# Side-chain replacements in a minibinder against 2-amino-4-hydroxy-6-hydroxymethyldihydropteridine diphosphokinase

The target was 2-amino-4-hydroxy-6-hydroxymethyldihydropteridine diphosphokinase from Anaerolineae.

Target sequence: MENNRAILLLGSNIQREKNIRSALDFFQQNTQILRRSAVWETEAVGSSGPNFLNVALEIATDLEISAIKSELVQPIENRLGRVRTADKNAPRTIDVDLIIFNNRVLDEGLWTKAFMALPIAELLPALPHPRTALPLSEVASQLKSSAFAEPFEFV

Starting binder: GEEEVERLIDKYMLLFVRNVLIYHKAARLAREAAARAAAGEDPEENGRLIARLRAEMVEAKAKYEAAKKRFDELVEELNRLQEERERREGQ

In silico complex, binder last:
Amino acid sequence: MENNRAILLLGSNIQREKNIRSALDFFQQNTQILRRSAVWETEAVGSSGPNFLNVALEIATDLEISAIKSELVQPIENRLGRVRTADKNAPRTIDVDLIIFNNRVLDEGLWTKAFMALPIAELLPALPHPRTALPLSEVASQLKSSAFAEPFEFV
Amino acid sequence: GEEEVERLIDKYMLLFVRNVLIYHKAARLAREAAARAAAGEDPEENGRLIARLRAEMVEAKAKYEAAKKRFDELVEELNRLQEERERREGQ
């Protein structure tokens, strides 16, 4: 009964490089990061908002799902969500979502959304689709063909 | 000012998260020691280890609860300071 494995997806479309860097620094300081994807630039889904930067992290942790959300994710989202905004009703500057826990997919958008599939496929390319058995790498490639998603040079 | 509040927020966020992680690691180790003791493996030694780990959990929980309270208060204070600045600057 060792450590748990979690895959988190970070996203930002407001001061996106700064906010992604701040979130990555937080996880580097406070978790054991096993792997990190490239940073991807992706178009906003369902809106005409600015493009996102997305990056996936695989971490080792003793936290369970609920504690990851409430005791690891929520602090950094709260820290970044209100800082440097002139509009008190502005949306969050950072999104951190728990997508996979111990190889269990928690967000089925993994199979239908390029911004989620592409970075996570770099970490788990062989993960099989539950109905088609296609590996995640192939699913991500198919999704890329119909959406704007490109690697972003992130320093 | 806002800069000092931000530094304090970062301090207490770090303290909170680190002590949460200490708590959960100690809890896992205590469960493992209890399983070994139940299996008859060094029951007195594992019993002493469980006691130490549970004391560590009590201490870590007290620290992260205090840190969370300070973090929440400071985030609210930062929000108030930023709202006041926005009103003064006029948009």

All structures were computer models, and effects on binding were predicted from their interfaces rather than measured.

## 1. Positions 16 and 83

Replacing F with H at position 16 and E with D at position 83 raised predicted affinity over the starting design. On binder helix 1, F16 had rested against target E71 and P75, whereas H16 hydrogen-bonded to E71, a bond that binder H24 gave up. On helix 2, D83 formed a salt bridge with target R82, where E83 had lacked a lasting partner. Either polar pairing could explain the gain. This mutant became the reference.

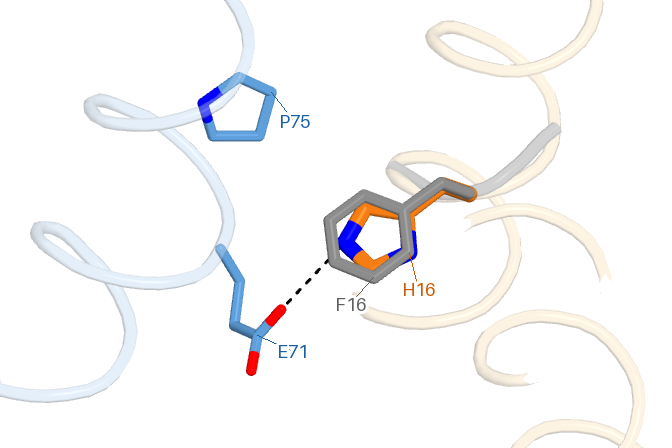
F to H at binder position 16 near target E71 and P75, with the old side chain gray, the new one orange and target residues blue. These views use one predicted model apiece and draw its polar contacts as dashes; only those that persist from model to model count as bonds in the text.

## 2. Positions 21 and 79

The mutant with L to M at position 21 and N to D at position 79 ranked better. Like the leucine, M21 lay against target loop residue L63. Binder N79 had hydrogen-bonded to target R82, while D79 only grazed target R84. The contacts did not explain the gain, although an acid may suit this arginine-rich region. Both replacements entered the reference.

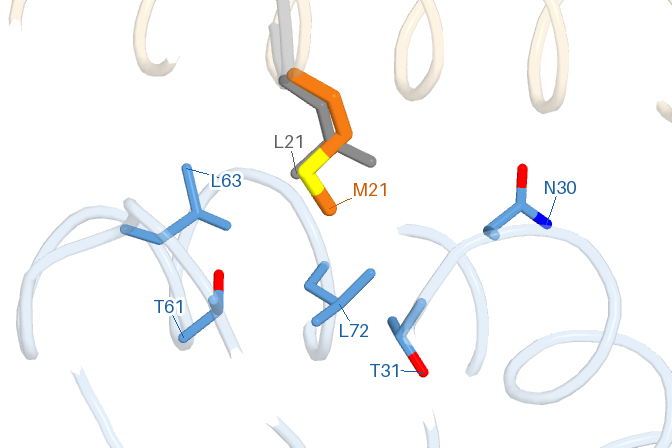
L to M at position 21, with target N30, T31, T61, L63 and L72.

## 3. Positions 16, 28 and 83

Predicted affinity was far lower with H to I at position 16, R to I at position 28 and D to W at position 83. No reliable complex emerged. In the reference, binder H16 bonded to target E71, and D83 now paired with target R84. Binder R28, on helix 1, formed a salt bridge with target D62, hydrogen-bonded to the M1 backbone and lay against M1 and N3. The hydrophobic replacements could not reproduce these polar interactions, a plausible reason for the decline.

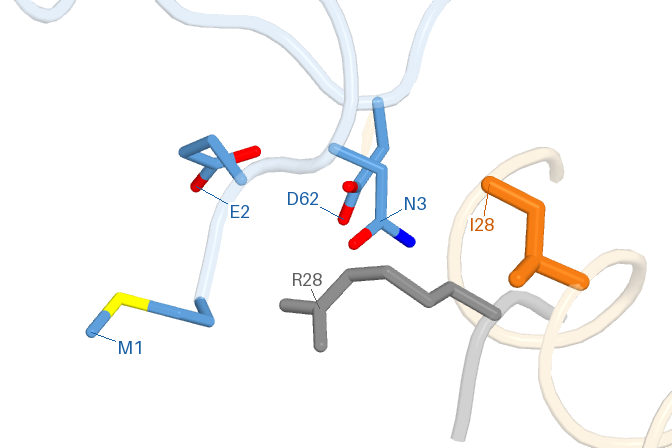
R to I at position 28, with target M1, E2, N3 and D62.

## 4. Positions 6 and 76

E to L at position 6, together with E to Q at position 76, left the ranking essentially unchanged. Binder L6 packed against target R79, which E6 had only brushed, and position 76 made no persistent contact in either form. The added packing apparently offered little, and the reference was retained.

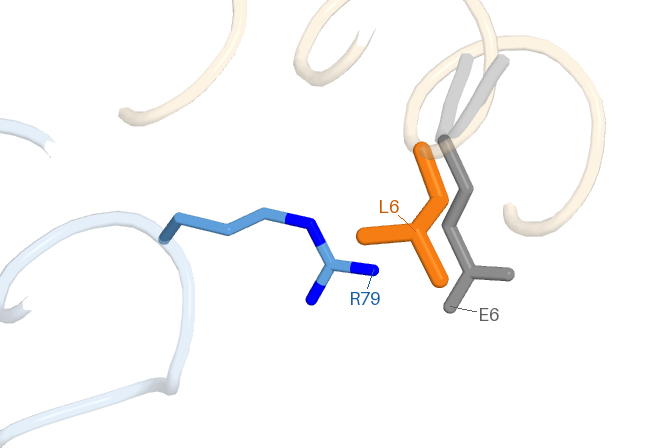
E to L at position 6, beside target R79.

## 5. Positions 14 and 82

With L to K at position 14 and Q to N at position 82, predicted affinity stayed about level. Binder position 14 remained marginally in touch with target Q29 and N30. The shorter N82 lost the hydrogen bond and packing that Q82 had made with target R84, and binder E86 lost its salt bridge to the same residue. These loop contacts therefore seemed dispensable. Neither replacement was kept.

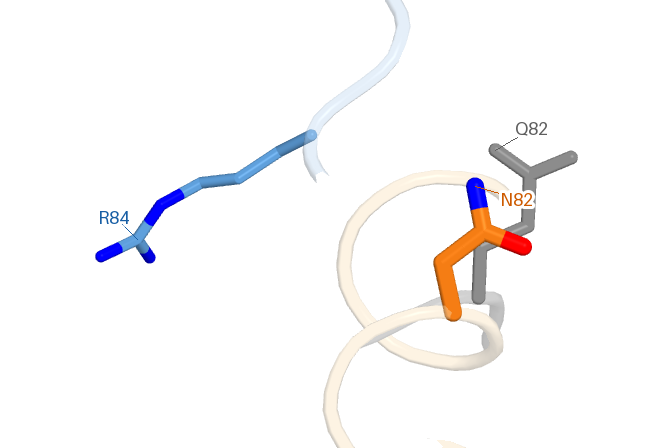
Q to N at position 82, beside target R84.

## 6. Positions 10, 28 and 86

A mutant combining D to E at position 10, R to H at position 28 and E to K at position 86 ranked far worse. Its placement on the target was uncertain. All of the original residues had formed salt bridges: binder D10 with target R79, R28 with target D62, and E86 with target R84. E10 preserved the charge, but histidine is shorter than arginine and mostly neutral, and K86 reversed a charge. Their separate effects were unresolved.

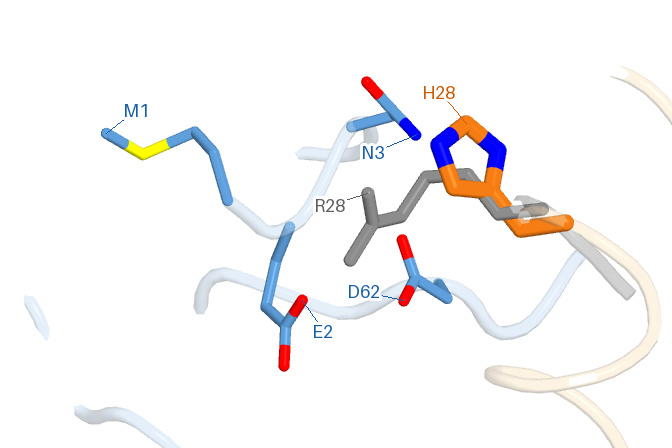
R to H at position 28, with target M1, E2, N3 and D62.

## 7. Positions 9 and 20

Changing I to K at position 9 and V to Y at position 20 sharply lowered predicted affinity. No dependable binding arrangement was found. Binder I9 had packed against target R79, and V20 against target L63 and E71. Lysine may have been repelled by the arginine, or tyrosine may have been too large for the space valine filled.

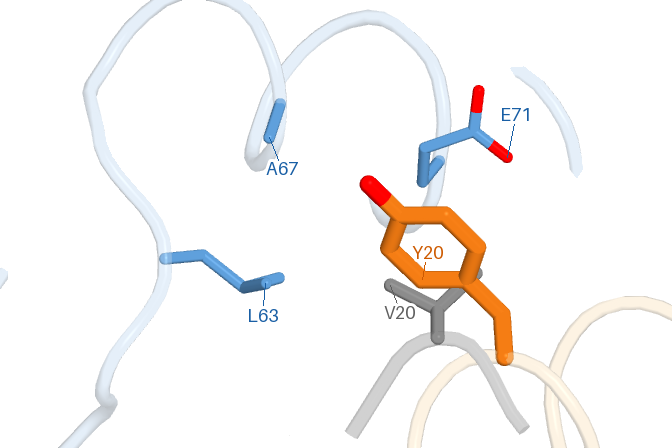
V to Y at position 20, with target L63, A67 and E71.

## 8. Positions 14, 21 and 79

The combination of L to F at position 14, M to L at position 21 and D to N at position 79 ranked worse. Binder F14 only skimmed target Q29 and N30, as leucine had. L21 touched target N30 as well as L63, and N79 packed against target R84, but binder R28 lost contact with target M1. The decline was consistent with a benefit from the M21 and D79 pair, although F14 may have contributed.

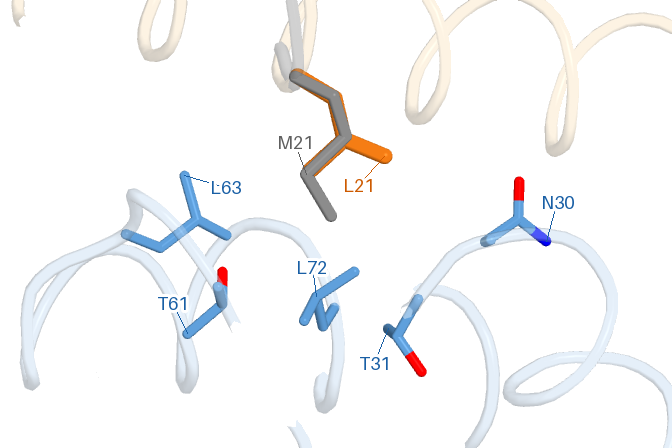
M to L at position 21, with target N30, T31, T61, L63 and L72.

## 9. Positions 28 and 86

Predicted affinity fell steeply after R to Y at position 28 and E to W at position 86. Binder Y28 hydrogen-bonded to target N3 and lay against it, but no longer engaged D62 or M1. W86 retained packing against target R84 without the salt bridge. Because that bridge had been lost harmlessly in mutant 5, separation from D62 and M1 was the likelier cause.

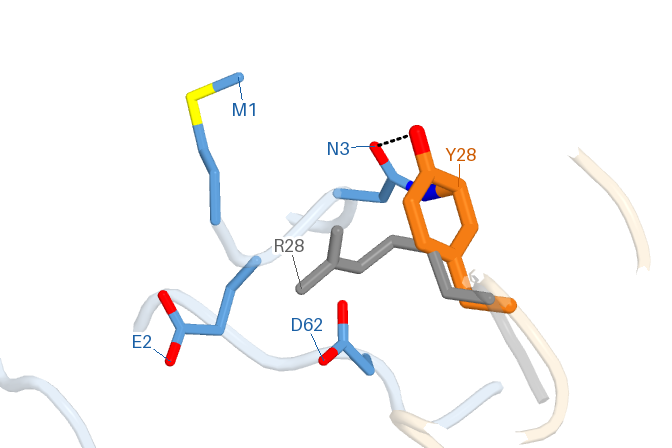
R to Y at position 28, with target M1, E2, N3 and D62.

## 10. Positions 28, 71 and 75

R to G at position 28, F to I at position 71 and V to T at position 75 together gave a much worse ranking. Binder G28 retained none of the arginine's contacts, and H24 also withdrew from target D62. On helix 2, I71 lost the packing of the phenyl ring against target P75 and N78, while T75 gained only a glancing contact with target R82. Both binder helices thus lost support, and glycine may also have weakened helix 1.

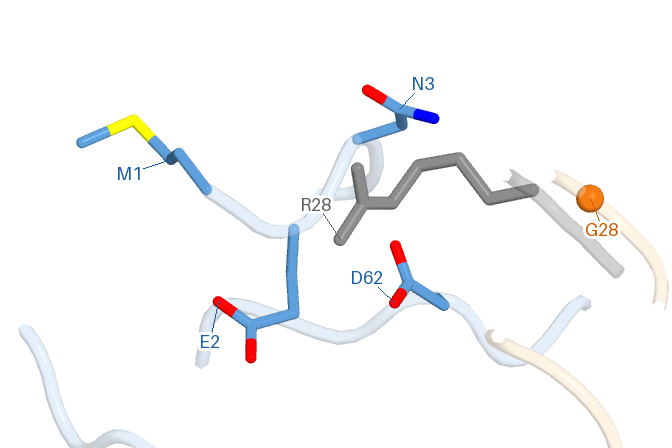
R to G at position 28, with target M1, E2, N3 and D62.

## 11. Positions 24 and 28

The mutant carrying H to Y at position 24 and R to N at position 28 ranked about the same as the reference. Binder N28 gave up the salt bridge and the N-terminal contacts but hydrogen-bonded to target D62. Y24 kept the packing against target D62 and L63 and extended it to A67, and binder K68 gained a hydrogen bond to target Q74. Arginine was therefore replaceable in this setting, perhaps because D62 still had a partner or because the added contacts compensated. The reference was unchanged.

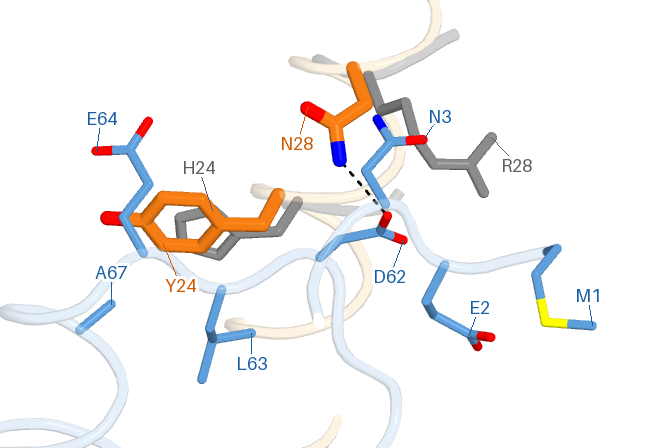
R to N at position 28 and H to Y at position 24, with target residues including M1, N3, D62, L63 and A67.

## 12. Positions 6 and 9

With E to Q at position 6 and I to F at position 9, predicted affinity was much lower. Both new side chains packed against target R79, but binder F71 lost contact with target N78, and binder E86 lost its bridge to target R84. Since position 6 had tolerated leucine, the bulkier F9 was the stronger suspect, possibly shifting how helix 2 met the target.

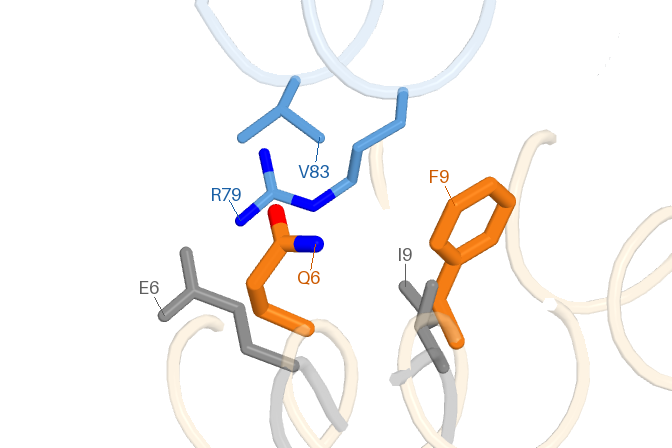
E to Q at position 6 and I to F at position 9, with target R79 and V83.

## 13. Positions 16 and 21

Introducing H to F at position 16 and M to R at position 21 lowered predicted affinity. Binder F16 returned to packing against target E71 and P75, and H24 resumed the hydrogen bond to E71. R21 left target L63 to lie against T31 and form a salt bridge with E2, while binder R28 lost its hold on target M1. The new bridge apparently did not offset the loss of nonpolar packing and of the H16 bond.

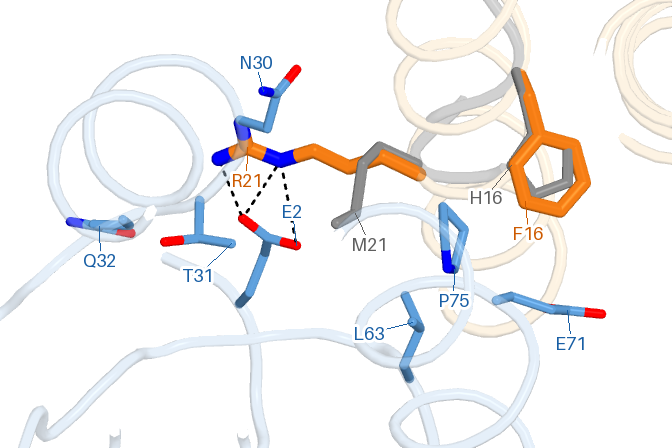
M to R at position 21 and H to F at position 16, with target residues including E2, T31, L63, E71 and P75.

## 14. Positions 14, 76 and 78

Predicted affinity was higher with L to N at position 14, E to Q at position 76 and L to R at position 78. Binder N14 turned a marginal contact into a hydrogen bond with target N30. Binder R78, unlike the leucine, reached the target and hydrogen-bonded to the backbone of N78 and R79, despite approaching the positive charge of R79. Binder E6 gained a salt bridge to that arginine. Q76 still had no steady contact, so the other replacements more probably accounted for the gain. This mutant became the reference.

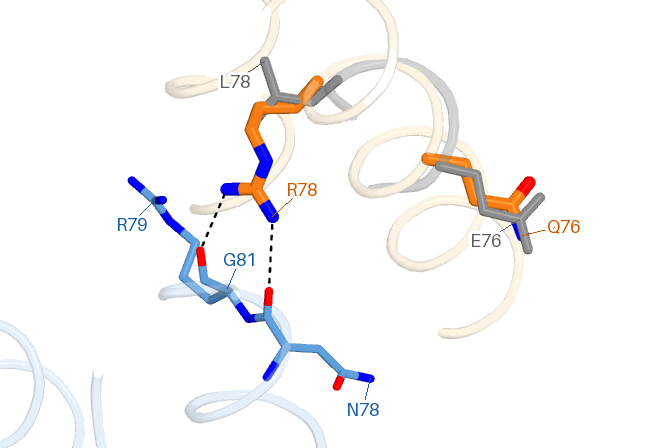
L to R at position 78 and E to Q at position 76, with target N78, R79 and G81.

## 15. Positions 28, 71 and 86

R to E at position 28, F to L at position 71 and E to K at position 86 produced a far worse ranking. The complex could not be modelled with confidence. Binder E28 and K86 would have placed like charges near their predecessors' partners, target D62 and R84. L71 removed the ring that had covered target P75, N78 and R79. Repulsion and lost packing were both plausible causes.

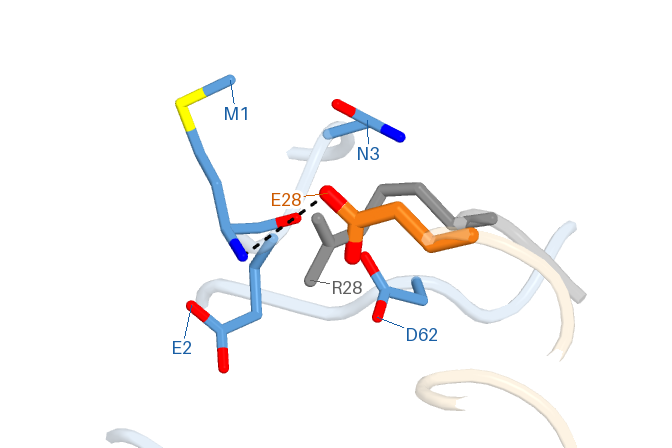
R to E at position 28, with target M1, E2, N3 and D62.

## 16. Positions 6, 65 and 82

There was little change in predicted affinity with E to L at position 6, E to D at position 65 and Q to R at position 82. Binder L6 traded the salt bridge with target R79 for a faint contact, and position 65 remained without a steady partner. Binder R82 gave up the glutamine's packing against target R84 and approached the like-charged target R82, while binder E86 lost its bridge to R84. These peripheral interactions again appeared to matter little, and the reference stood.

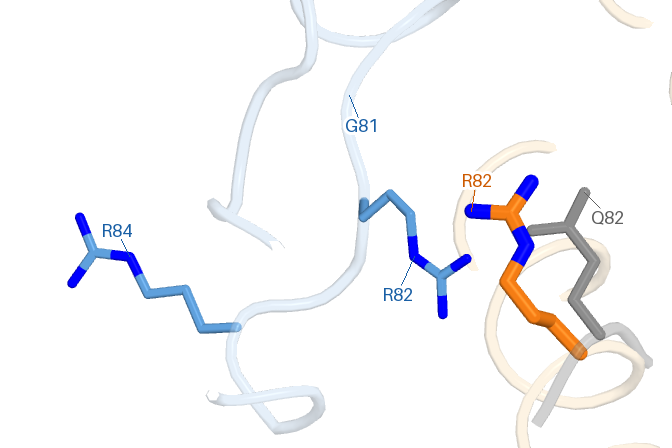
Q to R at binder position 82, with target G81, R82 and R84.

## Final design and target preferences

Mutant 14 was the best design, ranking far better than the start, with a confidently predicted interface. It carried the replacements N14, H16, M21, Q76, R78, D79 and D83.

Final binder: GEEEVERLIDKYMNLHVRNVMIYHKAARLAREAAARAAAGEDPEENGRLIARLRAEMVEAKAKYEAAKKRFDELVQERDRLQDERERREGQ

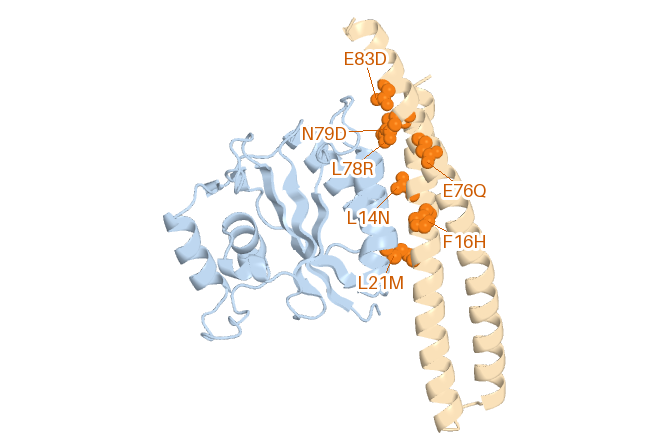
The final complex, with the target pale blue, the binder pale orange and side chains differing from the start as orange spheres.

Because replacements were always made in groups, preferences at single positions remain inferences. The predictions favored a nonpolar face on binder helix 1, with I9 against target R79 and V20 and M21 against target L63. Binder M13 and V17, never varied, covered the patch around target F26. On helix 2, the ring of F71 against target P75 and N78 appeared worth keeping.

Around this core, the predictions favored hydrogen-bond donors: binder N14 for target N30, H16 for target E71, and R78 for the backbone of target N78 and R79. Binder D10 supplied an acid for target R79. Target D62 appeared to need a polar partner at binder position 28, either arginine or asparagine accompanied by Y24. The acids at binder positions 79 and 83 arrived in improved mutants but had no firm final contacts, and positions 6 and 82 were comparatively tolerant.

The predictions disfavored mutants with lysine or phenylalanine at binder position 9, tyrosine at 20, arginine at 21, smaller aliphatic residues at 71, or a residue at 28 that no longer engaged target D62.